A nanobody at a strand edge of a DUF4352 protein

The starting nanobody lay with its CDR3 alongside a strand of its target, a DUF4352 domain-containing protein from unclassified Quinella. All structures and binding effects described here came from computation rather than experiment.

Target sequence: MKKFFATFAFAAVMMFAAFAPRAHAEVNIGVNEAYFDQAHGEIVLYTTVENTINQPVHLREFQVNQLTIYDADHNPIWTGSVDFTGLNVPIGANGAVRMTFTIANTTPPDYNGKIFVNDDSLVMWTTD

Starting nanobody: QVQLVESGGGPVEAGGSLRLSCAASGRTFSIKAMAWFRQAPGKEREFLSVLFRSSDFTSIADSVKGRFTMSRDPAKITVYLQMNGLKPEDTAVYYCAALTRSGSGNIQSTDSYDDWGQGTQVTVSS

Computed backbone of the complex, before any changes:
Amino acid sequence: MKKFFATFAFAAVMMFAAFAPRAHAEVNIGVNEAYFDQAHGEIVLYTTVENTINQPVHLREFQVNQLTIYDADHNPIWTGSVDFTGLNVPIGANGAVRMTFTIANTTPPDYNGKIFVNDDSLVMWTTD
Amino acid sequence: QVQLVESGGGPVEAGGSLRLSCAASGRTFSIKAMAWFRQAPGKEREFLSVLFRSSDFTSIADSVKGRFTMSRDPAKITVYLQMNGLKPEDTAVYYCAALTRSGSGNIQSTDSYDDWGQGTQVTVSS
Repeated sequence: MKKFFATFAFAAVMMFAAFAPRAHAEVNIGVNEAYFDQAHGEIVLYTTVENTINQPVHLREFQVNQLTIYDADHNPIWTGSVDFTGLNVPIGANGAVRMTFTIANTTPPDYNGKIFVNDDSLVMWTTD
Repeated sequence: QVQLVESGGGPVEAGGSLRLSCAASGRTFSIKAMAWFRQAPGKEREFLSVLFRSSDFTSIADSVKGRFTMSRDPAKITVYLQMNGLKPEDTAVYYCAALTRSGSGNIQSTDSYDDWGQGTQVTVSS
């Protein structure tokens, strides 16, 4: 629980400091867990997509310029750029959905424990 | 900082067509998405269309779907708005906008775009 909310809080604070204050509700993505599929050269991110605004939205793109995955001791174990495009994920008003994002064609670490990620992300969404 | 210059506006008769262009310069590597908006007299800016830099994703407002099409050149620093079947209610100043910052953003909202062109006037006569 603390890791999930800390990730969202950090992302919101970074965005506020980088831009003019946002008066609107936002869509946030928290990475809960990762599966490191060494056999297929993939990393599967298990996420929660949260819509805090009072109307339905669709998630359109989720990008992290340099995603760093940390092990339980906060050592970095993977880094790379991710950009999940072509999305059409409906999220109800004041709702949340769980979904997965797969990073393909990569070298996953040999690890199966708790993770942390940086949360400096770009989340683009629409109300239609 | 990105500079945007719209062109291709002007007077046109109802039922006619226009193609607007928006040329980007400056730190164009920072552009994440480009969009068209319009502002009719006495109204707020209305979202029309968006293209994402890193994908073929595009969205177009229902009010112009089937009549307007957004595209880009191979270099992806110029975007176009092809407007067909123009109506008097399409009379507006048309703006190009660029999203260059990180964060959570409604791509249909003017608040998500930090760089704007000066606009080009489209006037559709009845």

Numbered sequentially along each chain, binder Gly103, Gly105 and Ile107 formed backbone hydrogen bonds with target Ser121, Val123 and Trp125, like an added strand. In CDR2, Phe52 and Phe57 rested against target Arg60, while CDR1's Lys32 touched target Leu122. Each design mutated the incumbent, the best binder so far, and was compared with it.

With p.Phe52Trp, the modelled interface deteriorated. Phenylalanine had fitted against target Arg60, Glu61 and Met124, whereas the mutant could not be placed reliably. The larger indole may have crowded this site.

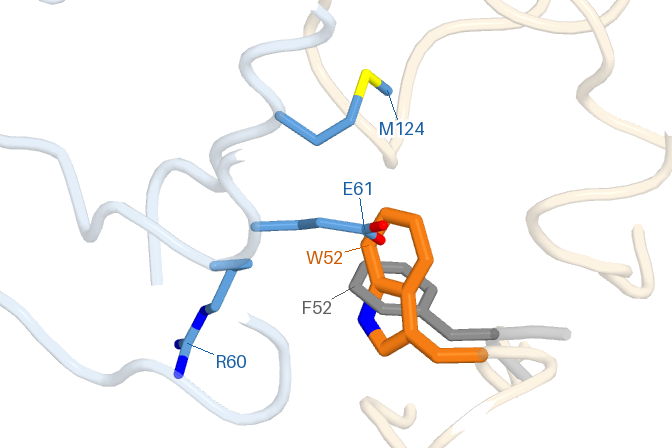
Binder p.Phe52Trp is shown near target Arg60, Glu61 and Met124, with the old side chain gray, the new one orange and target residues blue. Here and below, any dashes link polar atoms that lie close in one sampled model; the discussion ignores those that don't recur across predictions.

The CDR3 pair p.Ile107Val/p.Gln108Glu was predicted to bind worse. Ile107 had touched target Met124 and Thr126, and Gln108 had hydrogen-bonded to target Thr127 and Asp128. No dependable pose remained, possibly because the new glutamate repelled that aspartate.

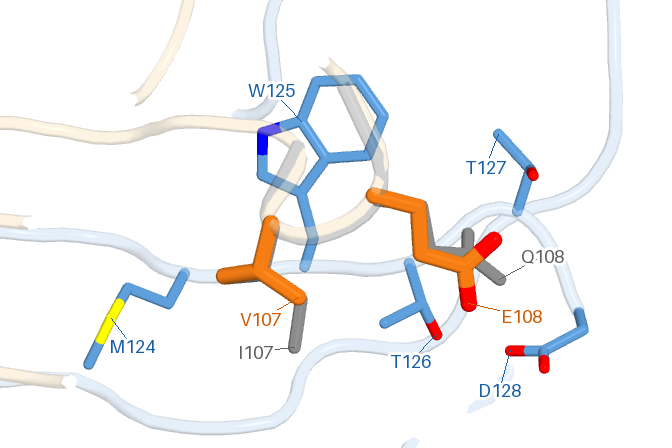
The p.Ile107Val/p.Gln108Glu design is overlaid on the earlier pose beside target Met124 through Asp128.

Alone, p.Ile107Val was predicted to improve binding, and this design became the incumbent. Valine gave up target Thr126 but kept the contact with Met124 and the backbone bond to Trp125. These contacts did not explain the gain, but the result implicated glutamate in the preceding loss.

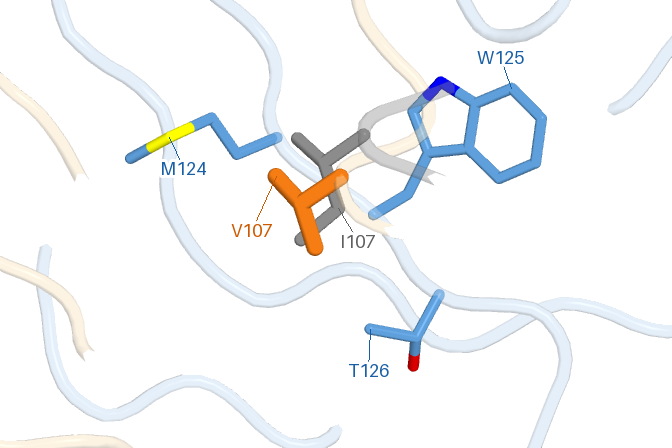
Binder p.Ile107Val appears with target Met124, Trp125 and Thr126.

The mutation p.Phe52Tyr was expected to hurt greatly. Adding just a hydroxyl to the ring beside target Arg60, Glu61 and Met124 left the binding pose uncertain. As with tryptophan, the site seemed to resist a larger, more polar ring.

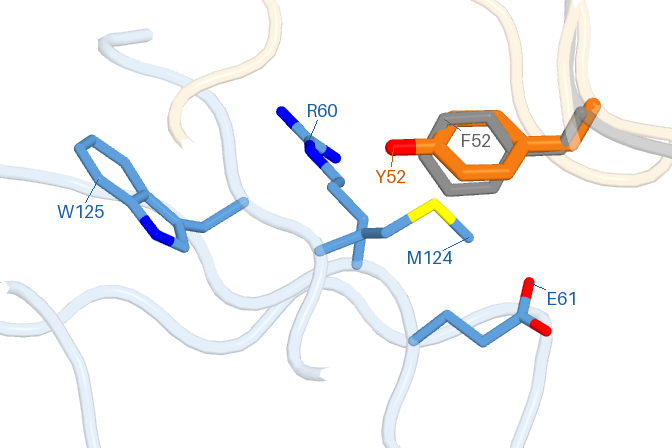
The p.Phe52Tyr design is superimposed on the earlier pose near target Arg60, Glu61, Met124 and Trp125.

In CDR3, p.Ser102Arg improved the modelled interface and was kept. Serine had only grazed target Ser121 and Leu122. The longer, positive arginine reached target Asp120, forming a salt bridge and a hydrogen bond to its backbone, which may have helped in this design. Binder Phe57 also gained contact with target Thr126.

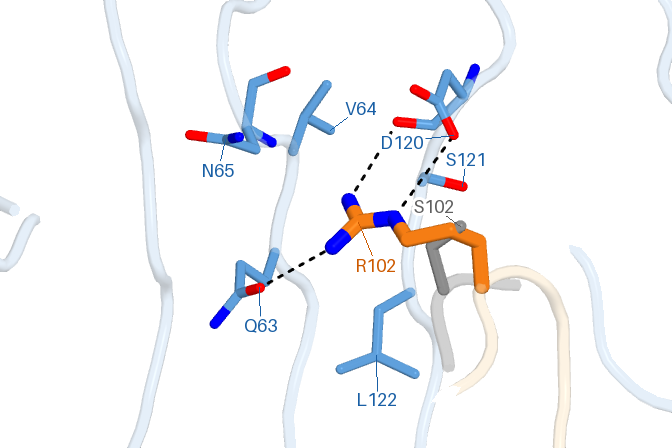
Binder p.Ser102Arg is drawn with target Gln63, Asn65 and Asp120 through Leu122.

In CDR2, p.Ser54Lys was predicted to impair binding. Serine's hydrogen bond to target Asp83 became a salt bridge with some packing, while binder Phe57 lost target Thr126. The new charge pair perhaps failed to repay the cost of desolvating and ordering a flexible lysine.

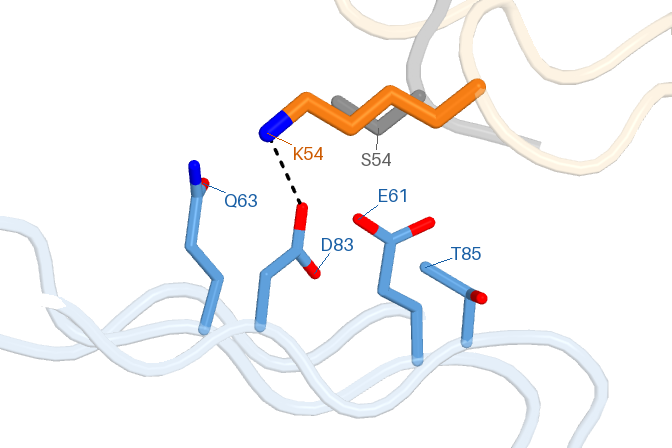
Binder p.Ser54Lys appears near target Glu61, Gln63, Asp83 and Thr85.

The design carrying p.Gly105Tyr/p.Gln108Tyr was predicted to bind far better and became the incumbent. Tyr105 preserved the backbone bonds to target Val123 and Trp125 while adding a ring against Leu122. Tyr108 traded hydrogen bonding to target Thr127 for packing, and still touched Thr126. Broader coverage of the strand probably helped, though neither tyrosine's contribution was isolated.

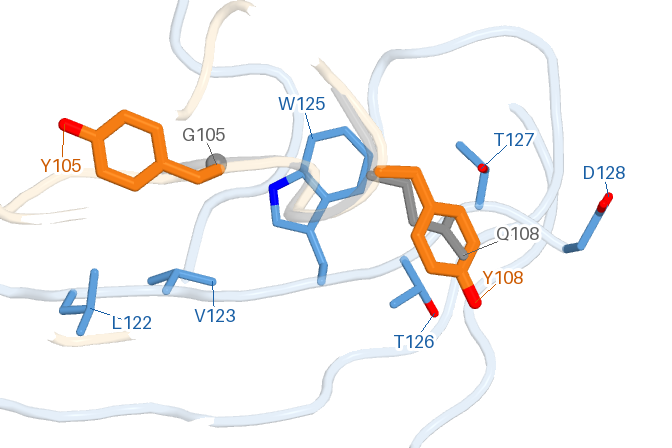
Binder p.Gly105Tyr/p.Gln108Tyr is shown along target Leu122, Val123 and Trp125 through Asp128.

With p.Arg53Trp, the modelled interface deteriorated sharply. Neither residue at this CDR2 position held a lasting target contact, yet the binder shifted. Its Phe57 left target Arg60 and Thr126, and its Arg102 lost a hydrogen bond it had by then formed with target Gln63. The effect was presumably indirect, perhaps through loop shape.

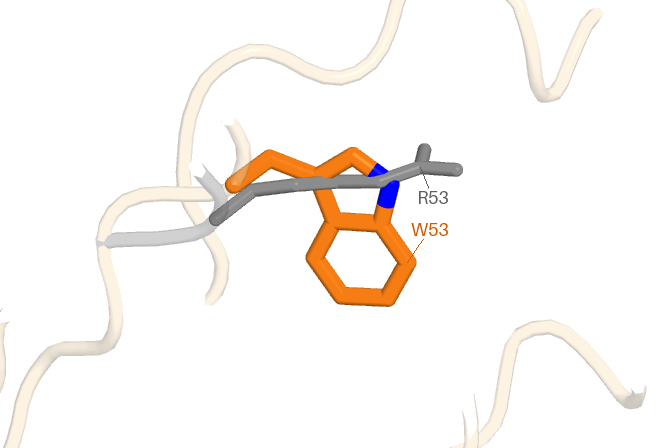
Binder p.Arg53Trp is shown with no target residue near enough to draw.

Together, p.Asp56Ser/p.Phe57Gln were expected to hurt. Position 56 had no stable target partner before or after. Phe57 had lain against target Arg60 and Thr126, whereas glutamine merely brushed Arg60 and Gly86. Binder Phe52 also lost target Glu61, and binder Ser55 lost target Thr85, suggesting a looser CDR2.

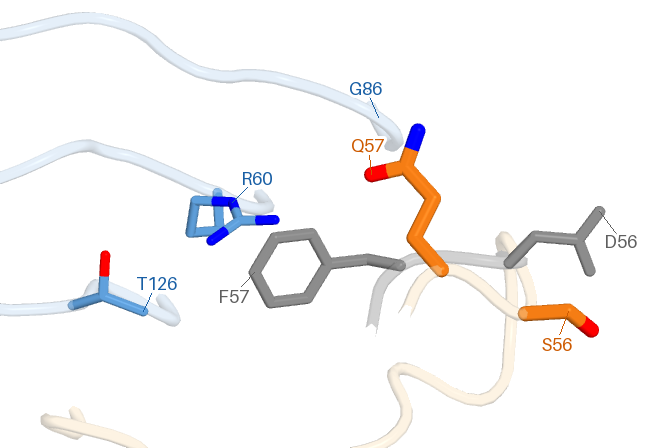
Binder p.Asp56Ser/p.Phe57Gln appears with target Arg60, Gly86 and Thr126.

The single mutation p.Phe57Met was predicted to impair binding. Methionine only skimmed target Gly86, and the same neighboring CDR2 contacts disappeared, while binder Tyr108 exchanged target Thr127 for Asp128. Hydrophobicity alone seemed insufficient at position 57, where a flat ring could lie along target Arg60.

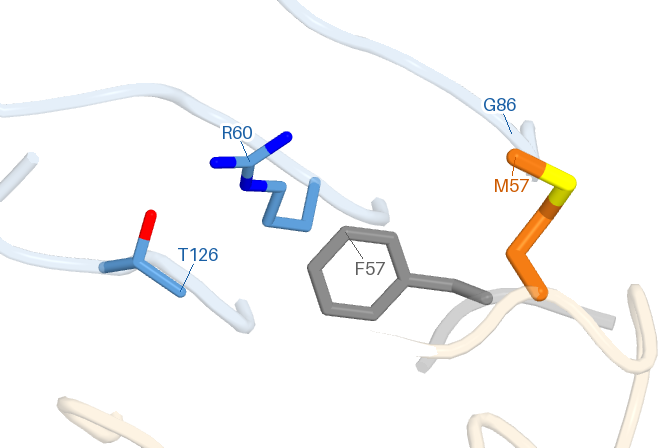
Binder p.Phe57Met is drawn beside target Arg60, Gly86 and Thr126.

Predicted binding was essentially unchanged by p.Arg102Gly, and the incumbent stayed. Its arginine hydrogen-bonded to target Gln63 and leaned on Asn65 and Asp120, without the earlier salt bridge. Glycine scarcely reached target Ser121 and Leu122, so the arginine contacts appeared dispensable in this background.

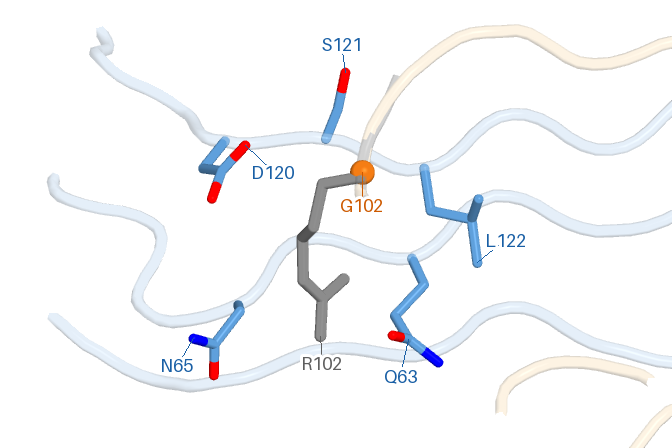
Binder p.Arg102Gly is shown with target Gln63, Asn65 and Asp120 through Leu122.

The combination p.Phe57Arg/p.Tyr108Arg was predicted to bind far worse. Arg57 formed salt bridges with target Glu61 and Asp83, while Arg108 retained only target Thr126. The pose moved, taking binder Phe52 off target Arg60 and Glu61, and binder Ser54 from target Asp83 to Gln63 and Asn65. The new polar contacts apparently could not replace the aromatic packing, although the loss could not be assigned to either mutation.

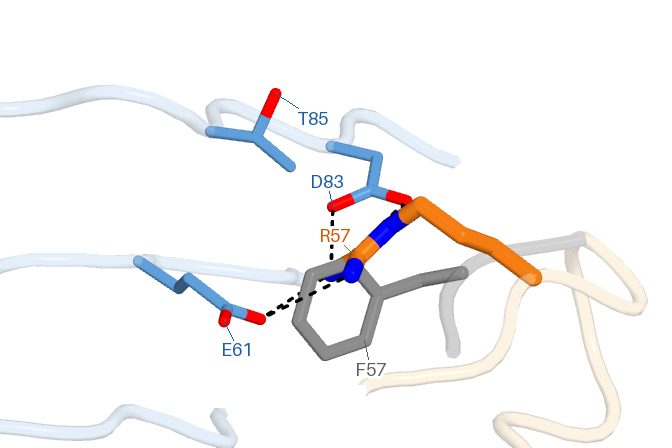
Binder p.Phe57Arg appears near target Glu61, Asp83 and Thr85, with the old binder overlaid on the new pose.

Within CDR3, p.Asn106Val was expected to hurt severely. Asparagine had rested on target Trp125, but the valine design had no trustworthy placement. A nonpolar side chain branching close to the backbone may have disturbed the paired segment.

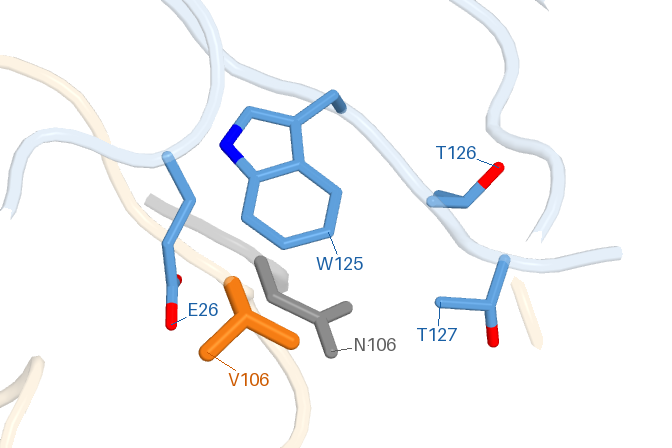
Binder p.Asn106Val is drawn with target Glu26, Trp125, Thr126 and Thr127.

With p.Arg102Leu, predicted binding held about steady, and arginine was retained. Leucine lay against target Asp120, Ser121 and Leu122 instead of reaching Gln63 and Asn65. Like glycine, it suggested that this position did not require a charge.

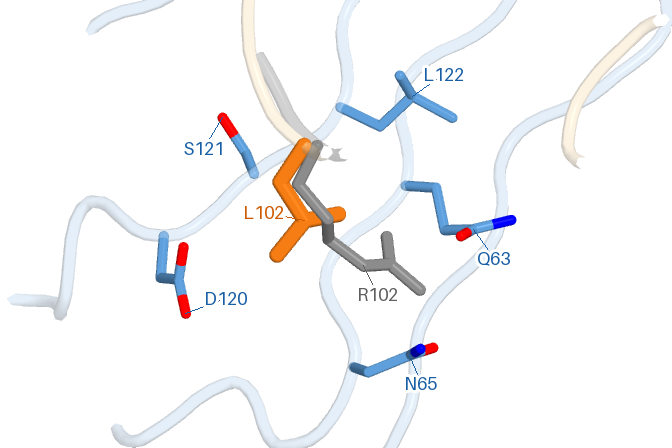
Binder p.Arg102Leu appears beside target Gln63, Asn65 and Asp120 through Leu122.

The modelled interface deteriorated greatly with p.Ser104Lys/p.Val107Leu. Ser104 had hydrogen-bonded to target Trp125 and the backbone of Val27, and Val107 had met target Met124. No reliable pose emerged, and either larger side chain could have disrupted this close fit.

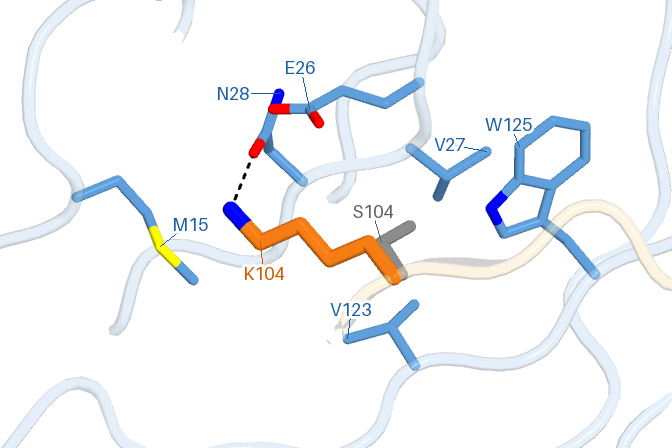
Binder p.Ser104Lys is shown near target Glu26, Val27, Asn28, Val123 and Trp125.

The pair p.Arg53Trp/p.Ser54Lys was predicted to bind about as well as the incumbent and was not adopted. Trp53 found no consistent partner, and Lys54 replaced serine's hydrogen bond to target Asp83 with a salt bridge. Binder Phe57 lost target Thr126, and binder Arg102 lost its bond to target Gln63. Each mutation had been unfavorable alone, lysine in an earlier background, and the contacts did not explain why they were tolerated together.

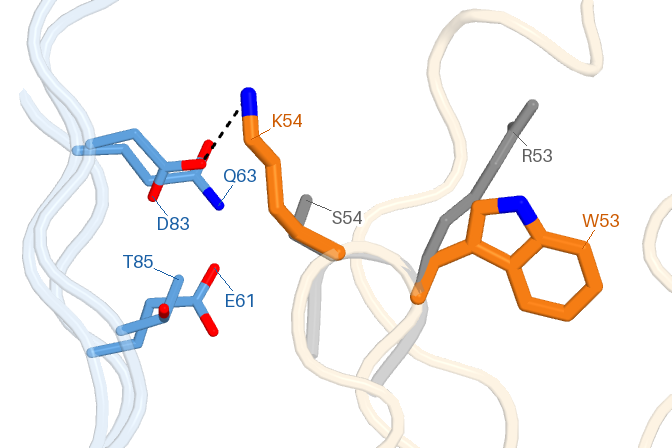
Binder p.Arg53Trp/p.Ser54Lys is drawn with target Glu61, Gln63, Asp83 and Thr85.

The best design overall carried p.Ser102Arg/p.Gly105Tyr/p.Ile107Val/p.Gln108Tyr. It had a confidently modelled interface and was predicted to bind far better than the starting nanobody.

Final sequence: QVQLVESGGGPVEAGGSLRLSCAASGRTFSIKAMAWFRQAPGKEREFLSVLFRSSDFTSIADSVKGRFTMSRDPAKITVYLQMNGLKPEDTAVYYCAALTRRGSYNVYSTDSYDDWGQGTQVTVSS

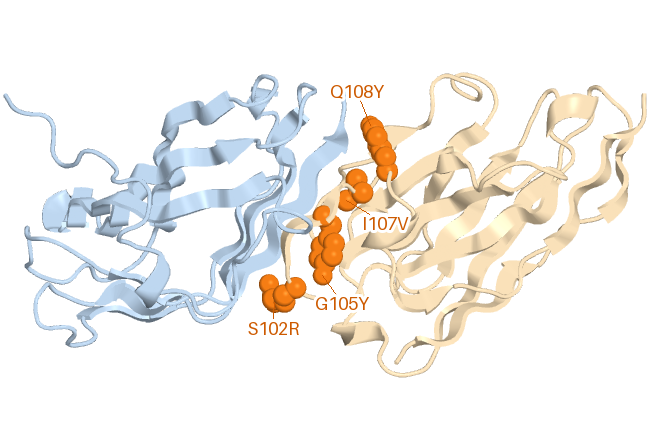
The final complex shows the target in pale blue, the binder in pale orange and the side chains changed from the start as orange spheres.

Against this target, the predictions favored a CDR3 whose backbone at positions 103, 105 and 107 paired with the strand from target Ser121 to Trp125. They preferred tyrosines together at binder positions 105 and 108, covering target Leu122, Thr126 and Thr127, with a compact valine at binder 107. The best design also kept its small, hydrogen-bonding Ser104 and its Asn106 against target Trp125. Binder position 102 was permissive: arginine surpassed serine, but glycine and leucine later did about as well.

In CDR2, the predictions favored phenylalanines at 52 and 57 against target Arg60, with Arg53 and Ser54 retained. They disfavored larger rings at binder position 52, flexible replacements at 57 and valine at 106, as well as the combinations that placed charges at 104 or 108. New salt bridges from CDR2 to target Glu61 or Asp83 never accompanied a predicted gain, whereas the largest advance came with aromatic packing added to intact backbone pairing.